# Exploring a minibinder's interface with a UspA domain protein

The target is a UspA domain protein from Halobacteriales.

Target sequence: MYDRVLVPTDGSEGTNEAVTHAIDIAEQYGATLHTLYVVESTRSNETPDDDPLHRVQEAGQKAVDRIVKRAQDAGVTSVEATVTRGVPATEILTYVTEMEIDIAVMATAGRSGESRDLLGSISESVVRESPVPVLLVNVGEAV

Starting binder: QKYYELYLYIRDPDGKEIIPIRLDPDISEEEEKEIEEYLEKLKKKFPKYAPALDLFLKEWKKFR

Computed backbone of the complex, before any changes:
């Protein structure tokens, strides 16, 4: 029985379909939906008068808050949202282990007809190292 | 053209291999039955992943 579903987000529209699937899974199975935004630290974000790291953290918080609202509106009763700092693939994998996630749901940057680019670097790393199943959602329009 | 693809990746516990399973919305009814039979064989071979394989098929059928 699957109890905990993770959907990482970068706040972009590219993750919308993965979020849709994660919410559906959580609602259908009475699972807790976990959403995670990873703030990738950079040394250039340390300006004193304009705190770009705070703005990125705020944007990350808004992104996960939108997912919480979507999940609640769809009937998911248990939702956990986290914003953390680090290397995205590493933080996702650590989260999977520490929070005992049963399945991760992720978007990919793959394009139709370009199978070598199916996985983005983050999703490729997660798929390669994940101790749990990973559902990848690849939706878009061929250029 | 728009595309929609679902993949499930599971790790073969004995072979340390990652098993990719892909479902497209444009498959025929005959191909769908073949995929369902394949997933049933995978569930018997890897009982640990039976819930994930069932979930994968349900999501695909719902959203295709």
């Amino acid at each position: 029985m699957y109890d905990r579903v993770l959907v990482p987000t970068d706040g972009s529209e590219g993750t919308n379909e993965a979020v849709t699937h994660a919410i559906d899974i959580a609602e259908q199975y009475g699972a807790t939906l976990h959403t995670l935004y990873v703030v990738e630290s950079t040394r250039s974000n340390e300006t004193p008068d304009d705190d770009p790291l705070h703005r990125v953290q705020e944007a990350g918080q808004k992104a996960v808050d939108r997912i919480v609202k979507r999940a609640q509106d769809a009937g998911v009763t248990s939702v956990e949202a986290t914003v953390t700092r680090g290397v995205p693939a590493t933080e996702i994998l650590t989260y999977v282990t520490e929070m005992e996630i049963d399945i991760a749901v992720m978007a990919t940057a793959g394009r139709s007809g370009e199978s070598r680019d199916l996985l983005g670097s983050i999703s490729e790393s997660v798929v390669r190292e994940s101790p749990v199943p990973v559902l990848l959602v690849n939706v878009g329009e061929a250029v | 053209q728009k595309y929609y693809e679902l993949y499930l990746y599971i790790r073969d516990p004995d072979g340390k291999e990652i098993i990719p399973i892909r479902l497209d919305p444009d498959i025929s009814e005959e191909e769908e039955k073949e995929i369902e039979e394949y997933l049933e064989k995978l569930k018997k071979k890897f009982p640990k992943y039976a819930p994930a394989l069932d979930l994968f098929l349900k999501e695909w059928k719902k959203f295709r």

All structures and binding effects described here are computed predictions, and none has been measured in a laboratory.

## Mutant 1

Q: Which binds more strongly, Tyr4→Ile + Ile10→Val + Phe63→Tyr or the starting binder, our first reference?

A: The reference is predicted to bind far more strongly. In the binder's first strand, the smaller Ile4 and Val10 give up a hydrogen bond to target His21 and packing against target Val139 and Pro133. In its second helix, Tyr63 hydrogen-bonds to that histidine but loses target Thr20 and Asp24.

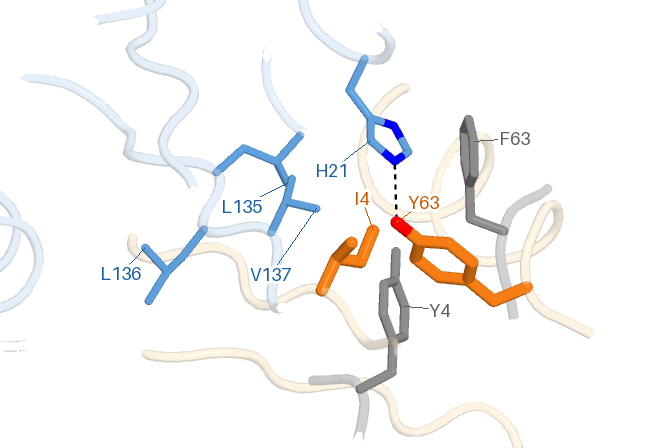
Tyr4→Ile and Phe63→Tyr near target His21 and Val137, with the old binder overlaid on the new pose (old side chains gray, new ones orange, target residues blue). Here and below, any dashes link polar atoms that lie close in one sampled model; the text follows the consensus of the predictions, so the two can differ.

## Mutant 2

Q: What does Glu5→Lys + Leu8→Glu + Phe63→Gln do to affinity?

A: It sharply lowers predicted affinity, and no reliable pose emerges. Binder Leu8 rests against target Leu135 in the reference, so a charge in that oily spot is one plausible cause.

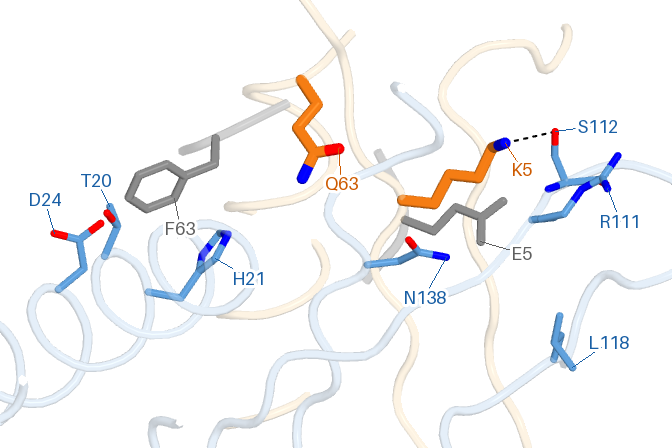
Glu5→Lys and Phe63→Gln with target Thr20, His21, Asp24 and Asn138.

## Mutant 3

Q: What is the expected outcome of Tyr3→Ile + Tyr4→Trp + Ala52→Tyr?

A: Binding is expected to stay about the same. Binder Ile3 keeps its backbone hydrogen bond to target Gly140 but sheds the ring's packing, and Trp4 loses the bond to target His21. On the helix, Tyr52 gains contact with target Ile103, which may compensate. The reference stays.

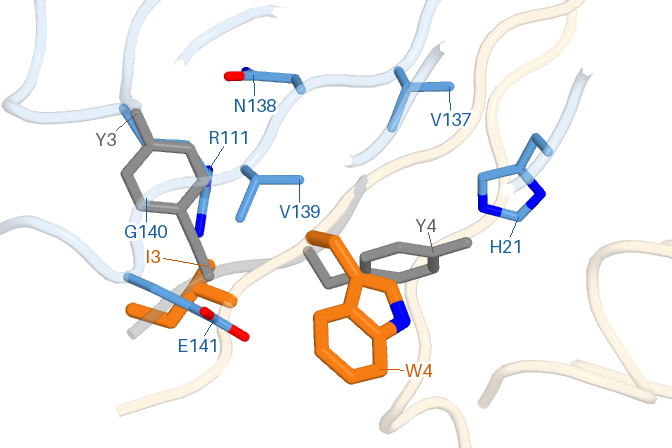
Tyr3→Ile and Tyr4→Trp with target His21, Val139 and Gly140.

## Mutant 4

Q: Would Leu8→Arg + Arg11→Asn + Ala52→Phe strengthen the binder's grip?

A: No, the predicted grip is far weaker, with no dependable pose. Binder Arg8 may bring a charge against target Leu135, and Asn11 may be too short to reach the backbone of target Arg128. Bulk at 52 is a less obvious culprit, since mutant 3 accommodates tyrosine.

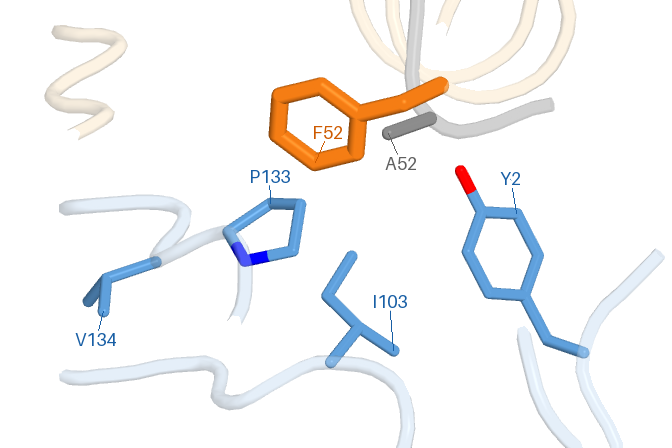
Ala52→Phe with target Tyr2, Ile103 and Pro133.

## Mutant 5

Q: How does Leu55→Asp + Lys58→Ile + Glu59→Trp change affinity?

A: Predicted affinity falls steeply, and the binder's placement becomes uncertain. In the reference helix, Leu55 nestles among target Ile25, Tyr29 and Ile103. Aspartate probably suits that hydrophobic patch poorly, though the other substitutions may contribute.

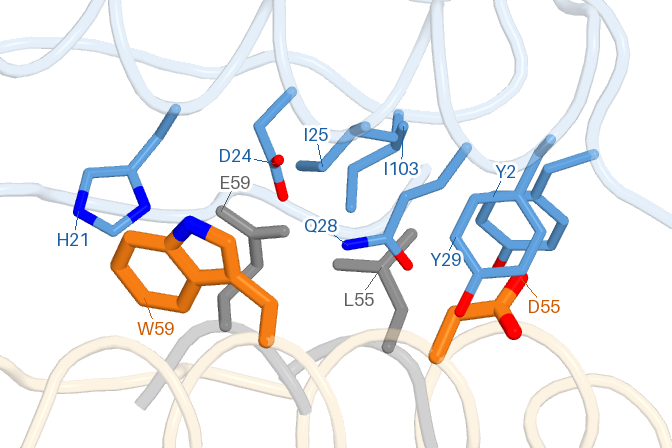
Leu55→Asp and Glu59→Trp overlaid on the reference pose, near target His21, Ile25 and Tyr29.

## Mutant 6

Q: What happens to binding with Tyr3→Gln + Tyr4→Met + Phe63→Lys?

A: Modelled binding drops greatly. Binder Gln3 trades broad ring packing for a hydrogen bond to target Arg116, and Met4 touches target His21 without bonding to it. Lys63 leaves the target surface formed by Thr20, His21 and Asp24. Flexible chains seem to replace this set of rings poorly.

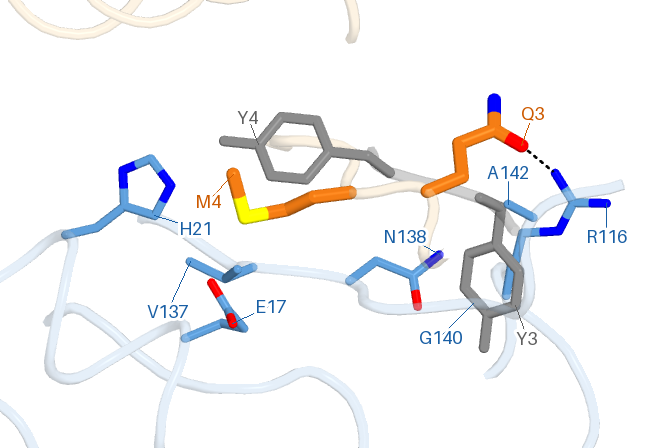
Tyr3→Gln and Tyr4→Met with target Glu17, His21 and Arg116.

## Mutant 7

Q: Which binds more strongly, Leu6→Val + Tyr7→Gln + Leu8→Ile or the reference?

A: The prediction favors the reference. Binder Val6 meets target Leu135 instead of His21 and Val137, Gln7 loses target Leu118, and Ile8 adds target Pro133. The binder shifts and the start of its strand loses backbone bonds to target Gly140 and Ala142, which may explain the decline.

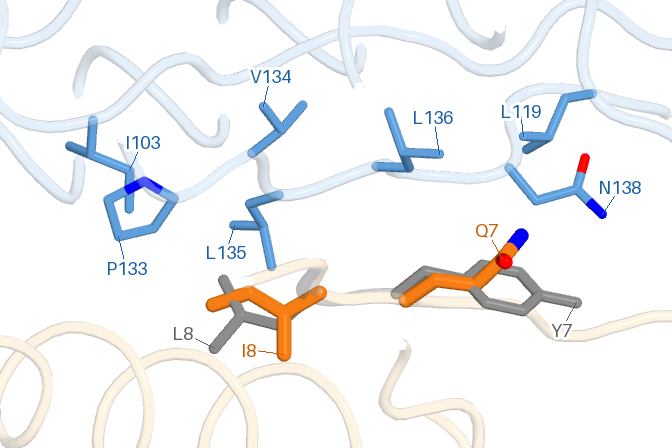
Tyr7→Gln and Leu8→Ile with target Pro133, Leu135 and Leu136.

## Mutant 8

Q: What does Ile10→Phe + Pro20→Glu + Pro51→Gln do to affinity?

A: It raises predicted affinity. On the binder's helix, Gln51 stays against target Tyr2 and adds a hydrogen bond to the backbone of target Met1, one that proline cannot donate. Phe10 keeps contact with target Pro133, while Glu20 makes no lasting contact. The strand also gains packing against target Leu135 and Leu136. Credit cannot be divided, and all three substitutions enter the new reference.

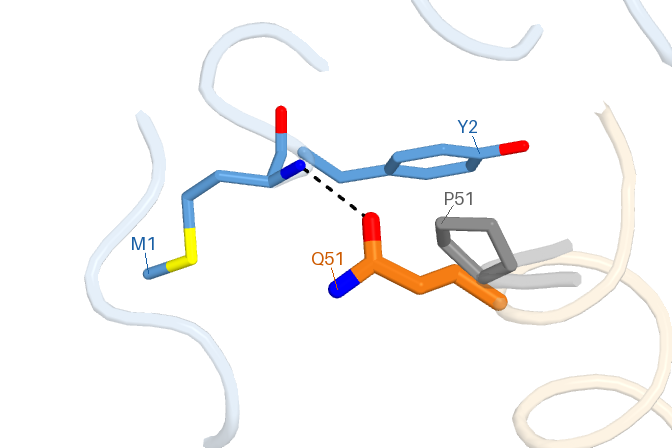
Pro51→Gln with target Met1 and Tyr2.

## Mutant 9

Q: What is the expected outcome of Leu8→Gln + Arg11→Lys + Gln51→Glu?

A: Much weaker binding is expected. Binder Lys11 loses arginine's hydrogen bond to the backbone of target Arg128, while Glu51 preserves the existing contacts. Gln8, like leucine in this reference, only grazes the target, but its polar amide may be unwelcome in such hydrophobic surroundings.

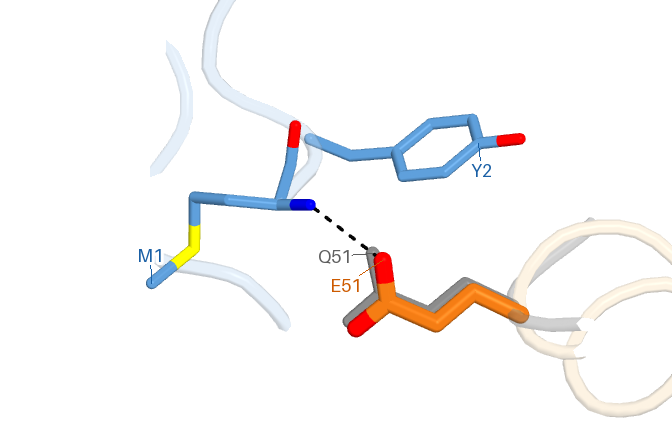
Gln51→Glu with target Met1 and Tyr2.

## Mutant 10

Q: Would Leu6→Ala + Tyr7→Leu + Arg11→Met tighten the grip?

A: No, the modelled grip loosens greatly. Binder Ala6 loses leucine's packing against target His21, Leu135 and Val137, and Met11 lacks the hydrogen bond to target Arg128. Leu7 retains its contacts with target Leu136, so the other two are likelier causes.

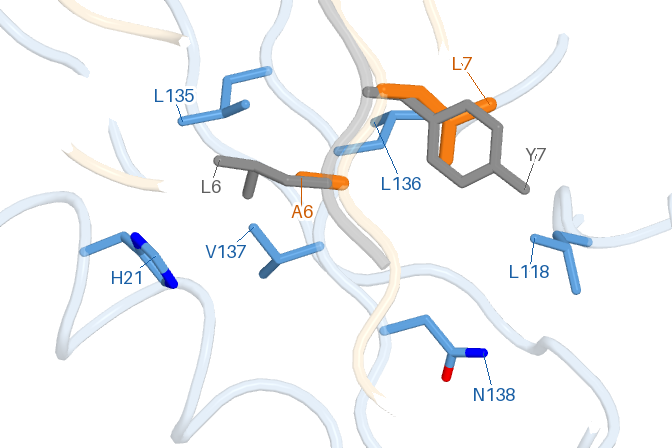
Leu6→Ala and Tyr7→Leu with target His21, Leu135 and Leu136.

## Mutant 11

Q: How does Lys2→Arg + Ala52→Val + Glu59→Arg change affinity?

A: Computed affinity is far lower, even though binder Arg2 and Arg59 form salt bridges with target Glu17 and Asp24. Val52 keeps alanine's partners. Elsewhere, binder Leu6 loses target Leu135, and binder Leu55 loses target Tyr2 and Ile103, suggesting that the new charge pairs cannot repay the lost packing.

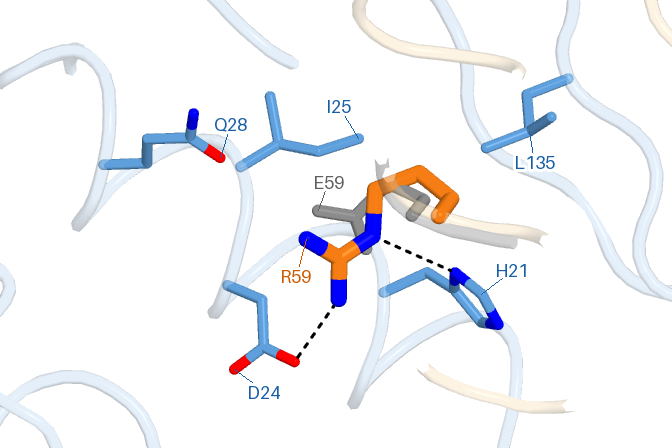
Glu59→Arg with target His21, Asp24 and Ile25.

## Mutant 12

Q: What happens to binding with Tyr7→Phe + Tyr9→Phe + Glu59→Gln?

A: Predicted binding stays about level, so the reference is kept. Both binder rings retain their packing and backbone bonds, suggesting that the hydroxyls are dispensable. Gln59 removes a negative charge near target Asp24 but also loses a hydrogen bond to target Gln28, perhaps an even trade.

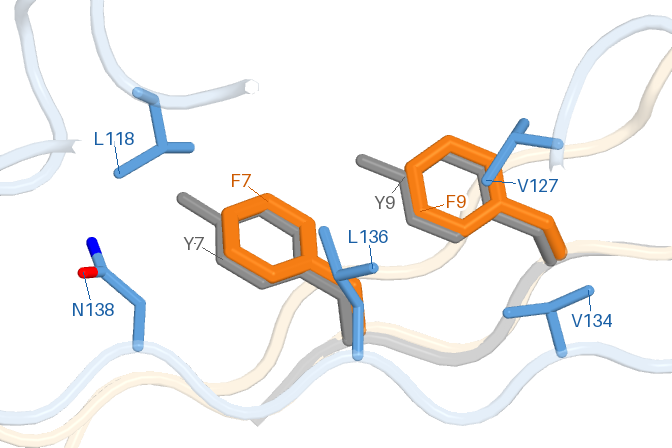
Tyr7→Phe and Tyr9→Phe with target Val127, Val134 and Leu136.

## Mutant 13

Q: How does Tyr3→Lys + Glu59→Tyr + Phe63→Tyr rank against the reference?

A: The reference is predicted to be far stronger. Binder Lys3 loses the ring's packing along target Asn138 to Glu141, and the strand's tip loses its bond to target Ala142. The helix tyrosines hydrogen-bond to target Asp24, apparently without compensating, and Tyr63 gives up target Thr20.

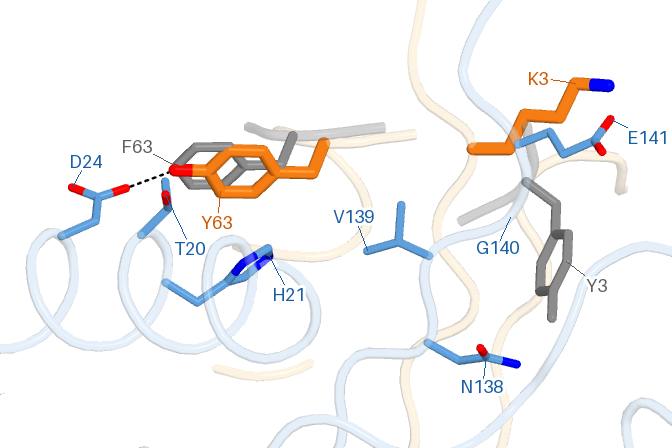
Tyr3→Lys and Phe63→Tyr with target His21, Asp24 and Gly140.

## Mutant 14

Q: What does Gln1→Ser + Glu5→Arg + Leu55→Ile do to affinity?

A: It raises computed affinity, and this mutant becomes the reference. Binder Ser1 and Arg5 keep their backbone bonds to target Ala142 and Asn138, although glutamate's additional bond to the latter disappears. Ile55 holds target Tyr2, Ile25 and Tyr29 but loses Ile103. Nearby, binder Gln51 gains a bond to the backbone of target Tyr2 and contact with target Tyr29. The helix may sit better, but the contacts do not clearly explain the gain.

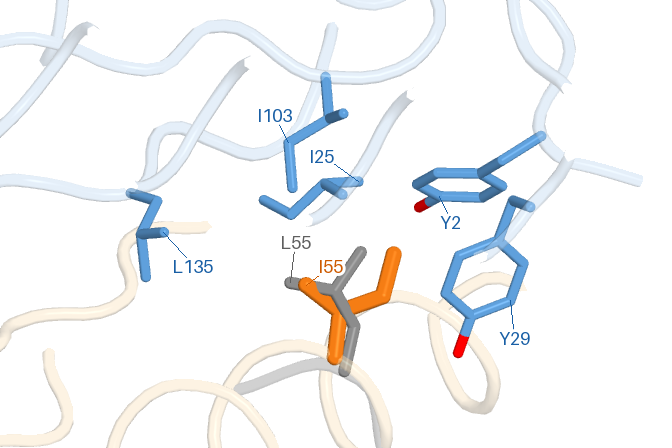
Leu55→Ile with target Tyr2, Ile25, Tyr29 and Ile103.

## Mutant 15

Q: What is the expected outcome of Lys2→Leu + Tyr9→Phe + Asp14→Glu?

A: Little change in binding is expected. Binder Leu2 touches target Val139 instead of Glu141, Phe9 reproduces tyrosine's contacts, and Glu14 sits in a loop with no regular target partner. None is carried forward.

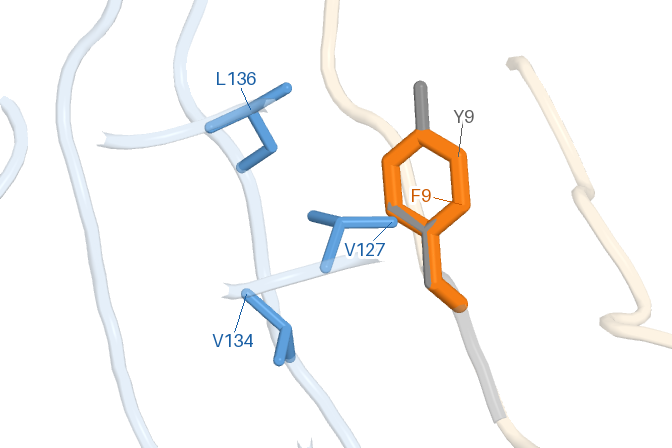
Tyr9→Phe with target Val127, Val134 and Leu136.

## Mutant 16

Q: Would Tyr49→Leu + Phe56→Lys + Lys62→Glu strengthen the grip?

A: No, it is predicted to weaken greatly. Binder Lys56 loses the ring's hydrophobic contact with target Leu135, and the charge reversal at 62 removes a salt bridge to target Asp24. The binder shifts, and a new contact between its loop residue Leu49 and target Ile103 seems too little to offset these losses.

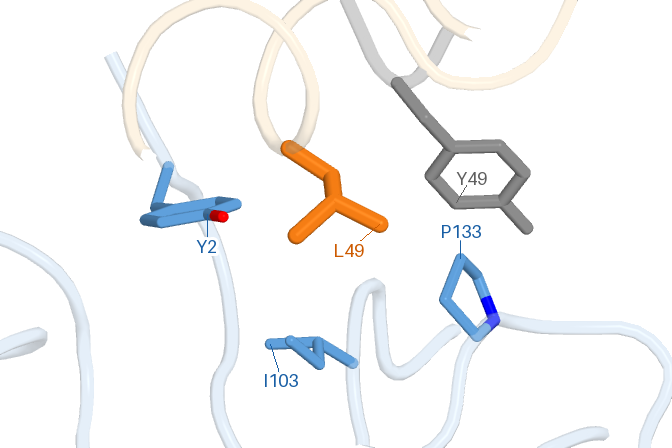
Tyr49→Leu near target Ile103 and Pro133, with the old binder overlaid on the new pose.

## Mutant 17

Q: How does Tyr9→Arg + Phe10→Arg + Phe63→Leu change affinity?

A: Predicted affinity plunges, leaving no trustworthy pose. The reference's rings at 9 and 10 cover target Val127, Leu136 and Pro133, a nonpolar surface probably ill suited to adjacent positive charges. Losing binder Phe63 may add to the cost.

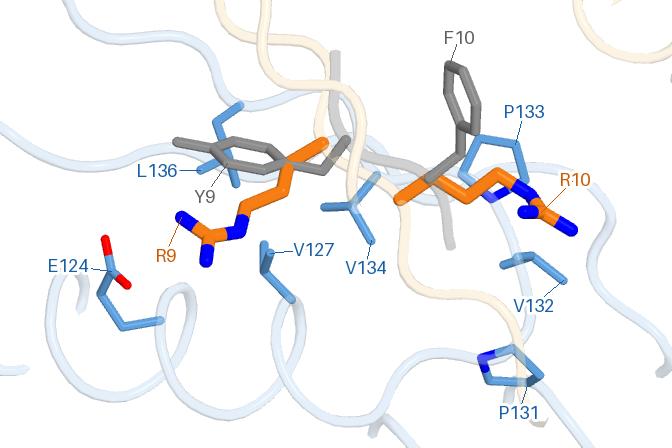
Tyr9→Arg and Phe10→Arg with target Val127, Pro133 and Leu136.

## Mutant 18

Q: What happens to binding with Ser1→Asn + Arg11→Glu + Glu59→Leu?

A: Modelled binding decreases. Binder Asn1 keeps its backbone bond, but Glu11 cannot donate arginine's hydrogen bond to target Arg128. Leu59 still lies against the target helix, though it no longer bonds to target His21. Either loss could matter.

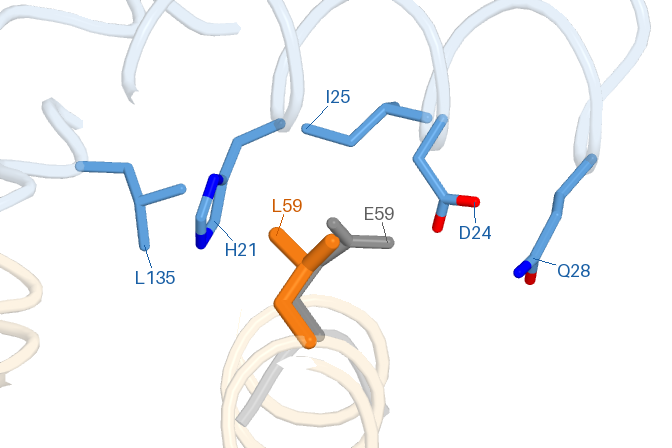
Glu59→Leu with target His21, Asp24 and Ile25.

## Mutant 19

Q: Which binds more strongly, Leu8→Gln + Phe56→Ile + Glu59→Met or the reference?

A: The reference leads by a wide predicted margin, and the mutant cannot be placed reliably. Binder Leu8 and Phe56 both lie near target Leu135, so added polarity and a missing ring may disturb that cluster. Met59 probably also forfeits the hydrogen bond to target His21.

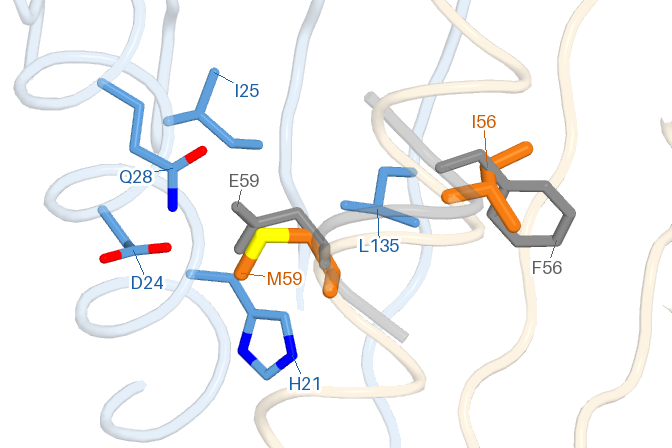
Phe56→Ile and Glu59→Met with target His21, Ile25 and Leu135.

## What this target wants from a binder

The best design is mutant 14, predicted to bind far better than the start and with a confidently modelled interface. It carries Gln1→Ser + Glu5→Arg + Ile10→Phe + Pro20→Glu + Pro51→Gln + Leu55→Ile.

Final binder: SKYYRLYLYFRDPDGKEIIEIRLDPDISEEEEKEIEEYLEKLKKKFPKYAQALDIFLKEWKKFR

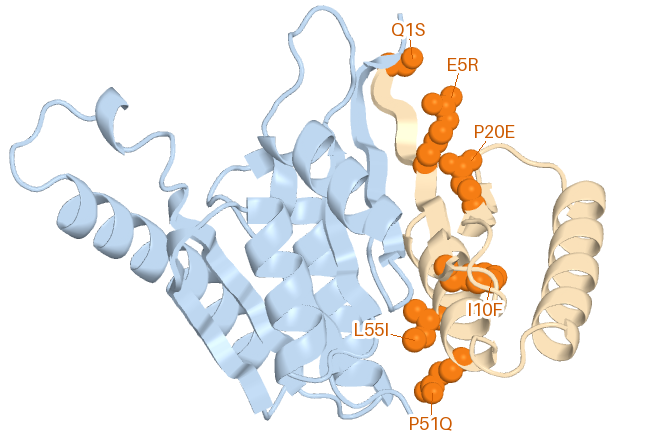
The final complex, with the target pale blue, the binder pale orange and side chains that differ from the start as orange spheres.

The predictions favor a binder strand whose backbone pairs with the target from Val134 to Ala142. Along that strand they favor Tyr3 and Tyr4, leucines at 6 and 8, aromatic rings at 7, 9 and 10, and Arg11 reaching the backbone of target Arg128. The hydroxyls at 7 and 9 appear optional.

On the binder's helix, they favor Gln51 bonding to the target's N-terminal backbone, and hydrophobic Ile55, Phe56 and Phe63 against target Ile25, Leu135 and His21, respectively. Glutamate or glutamine at 59 supplies a hydrogen bond to target His21, and binder Lys62 pairs with target Asp24.

Because the substitutions come in groups, each preference is an inference. Taken together, the predictions argue against polar or charged side chains at binder positions 8 to 10, 55 and 56, against shrinking Leu6 or replacing Arg11 or Phe63, and against gaining salt bridges at the expense of hydrophobic packing.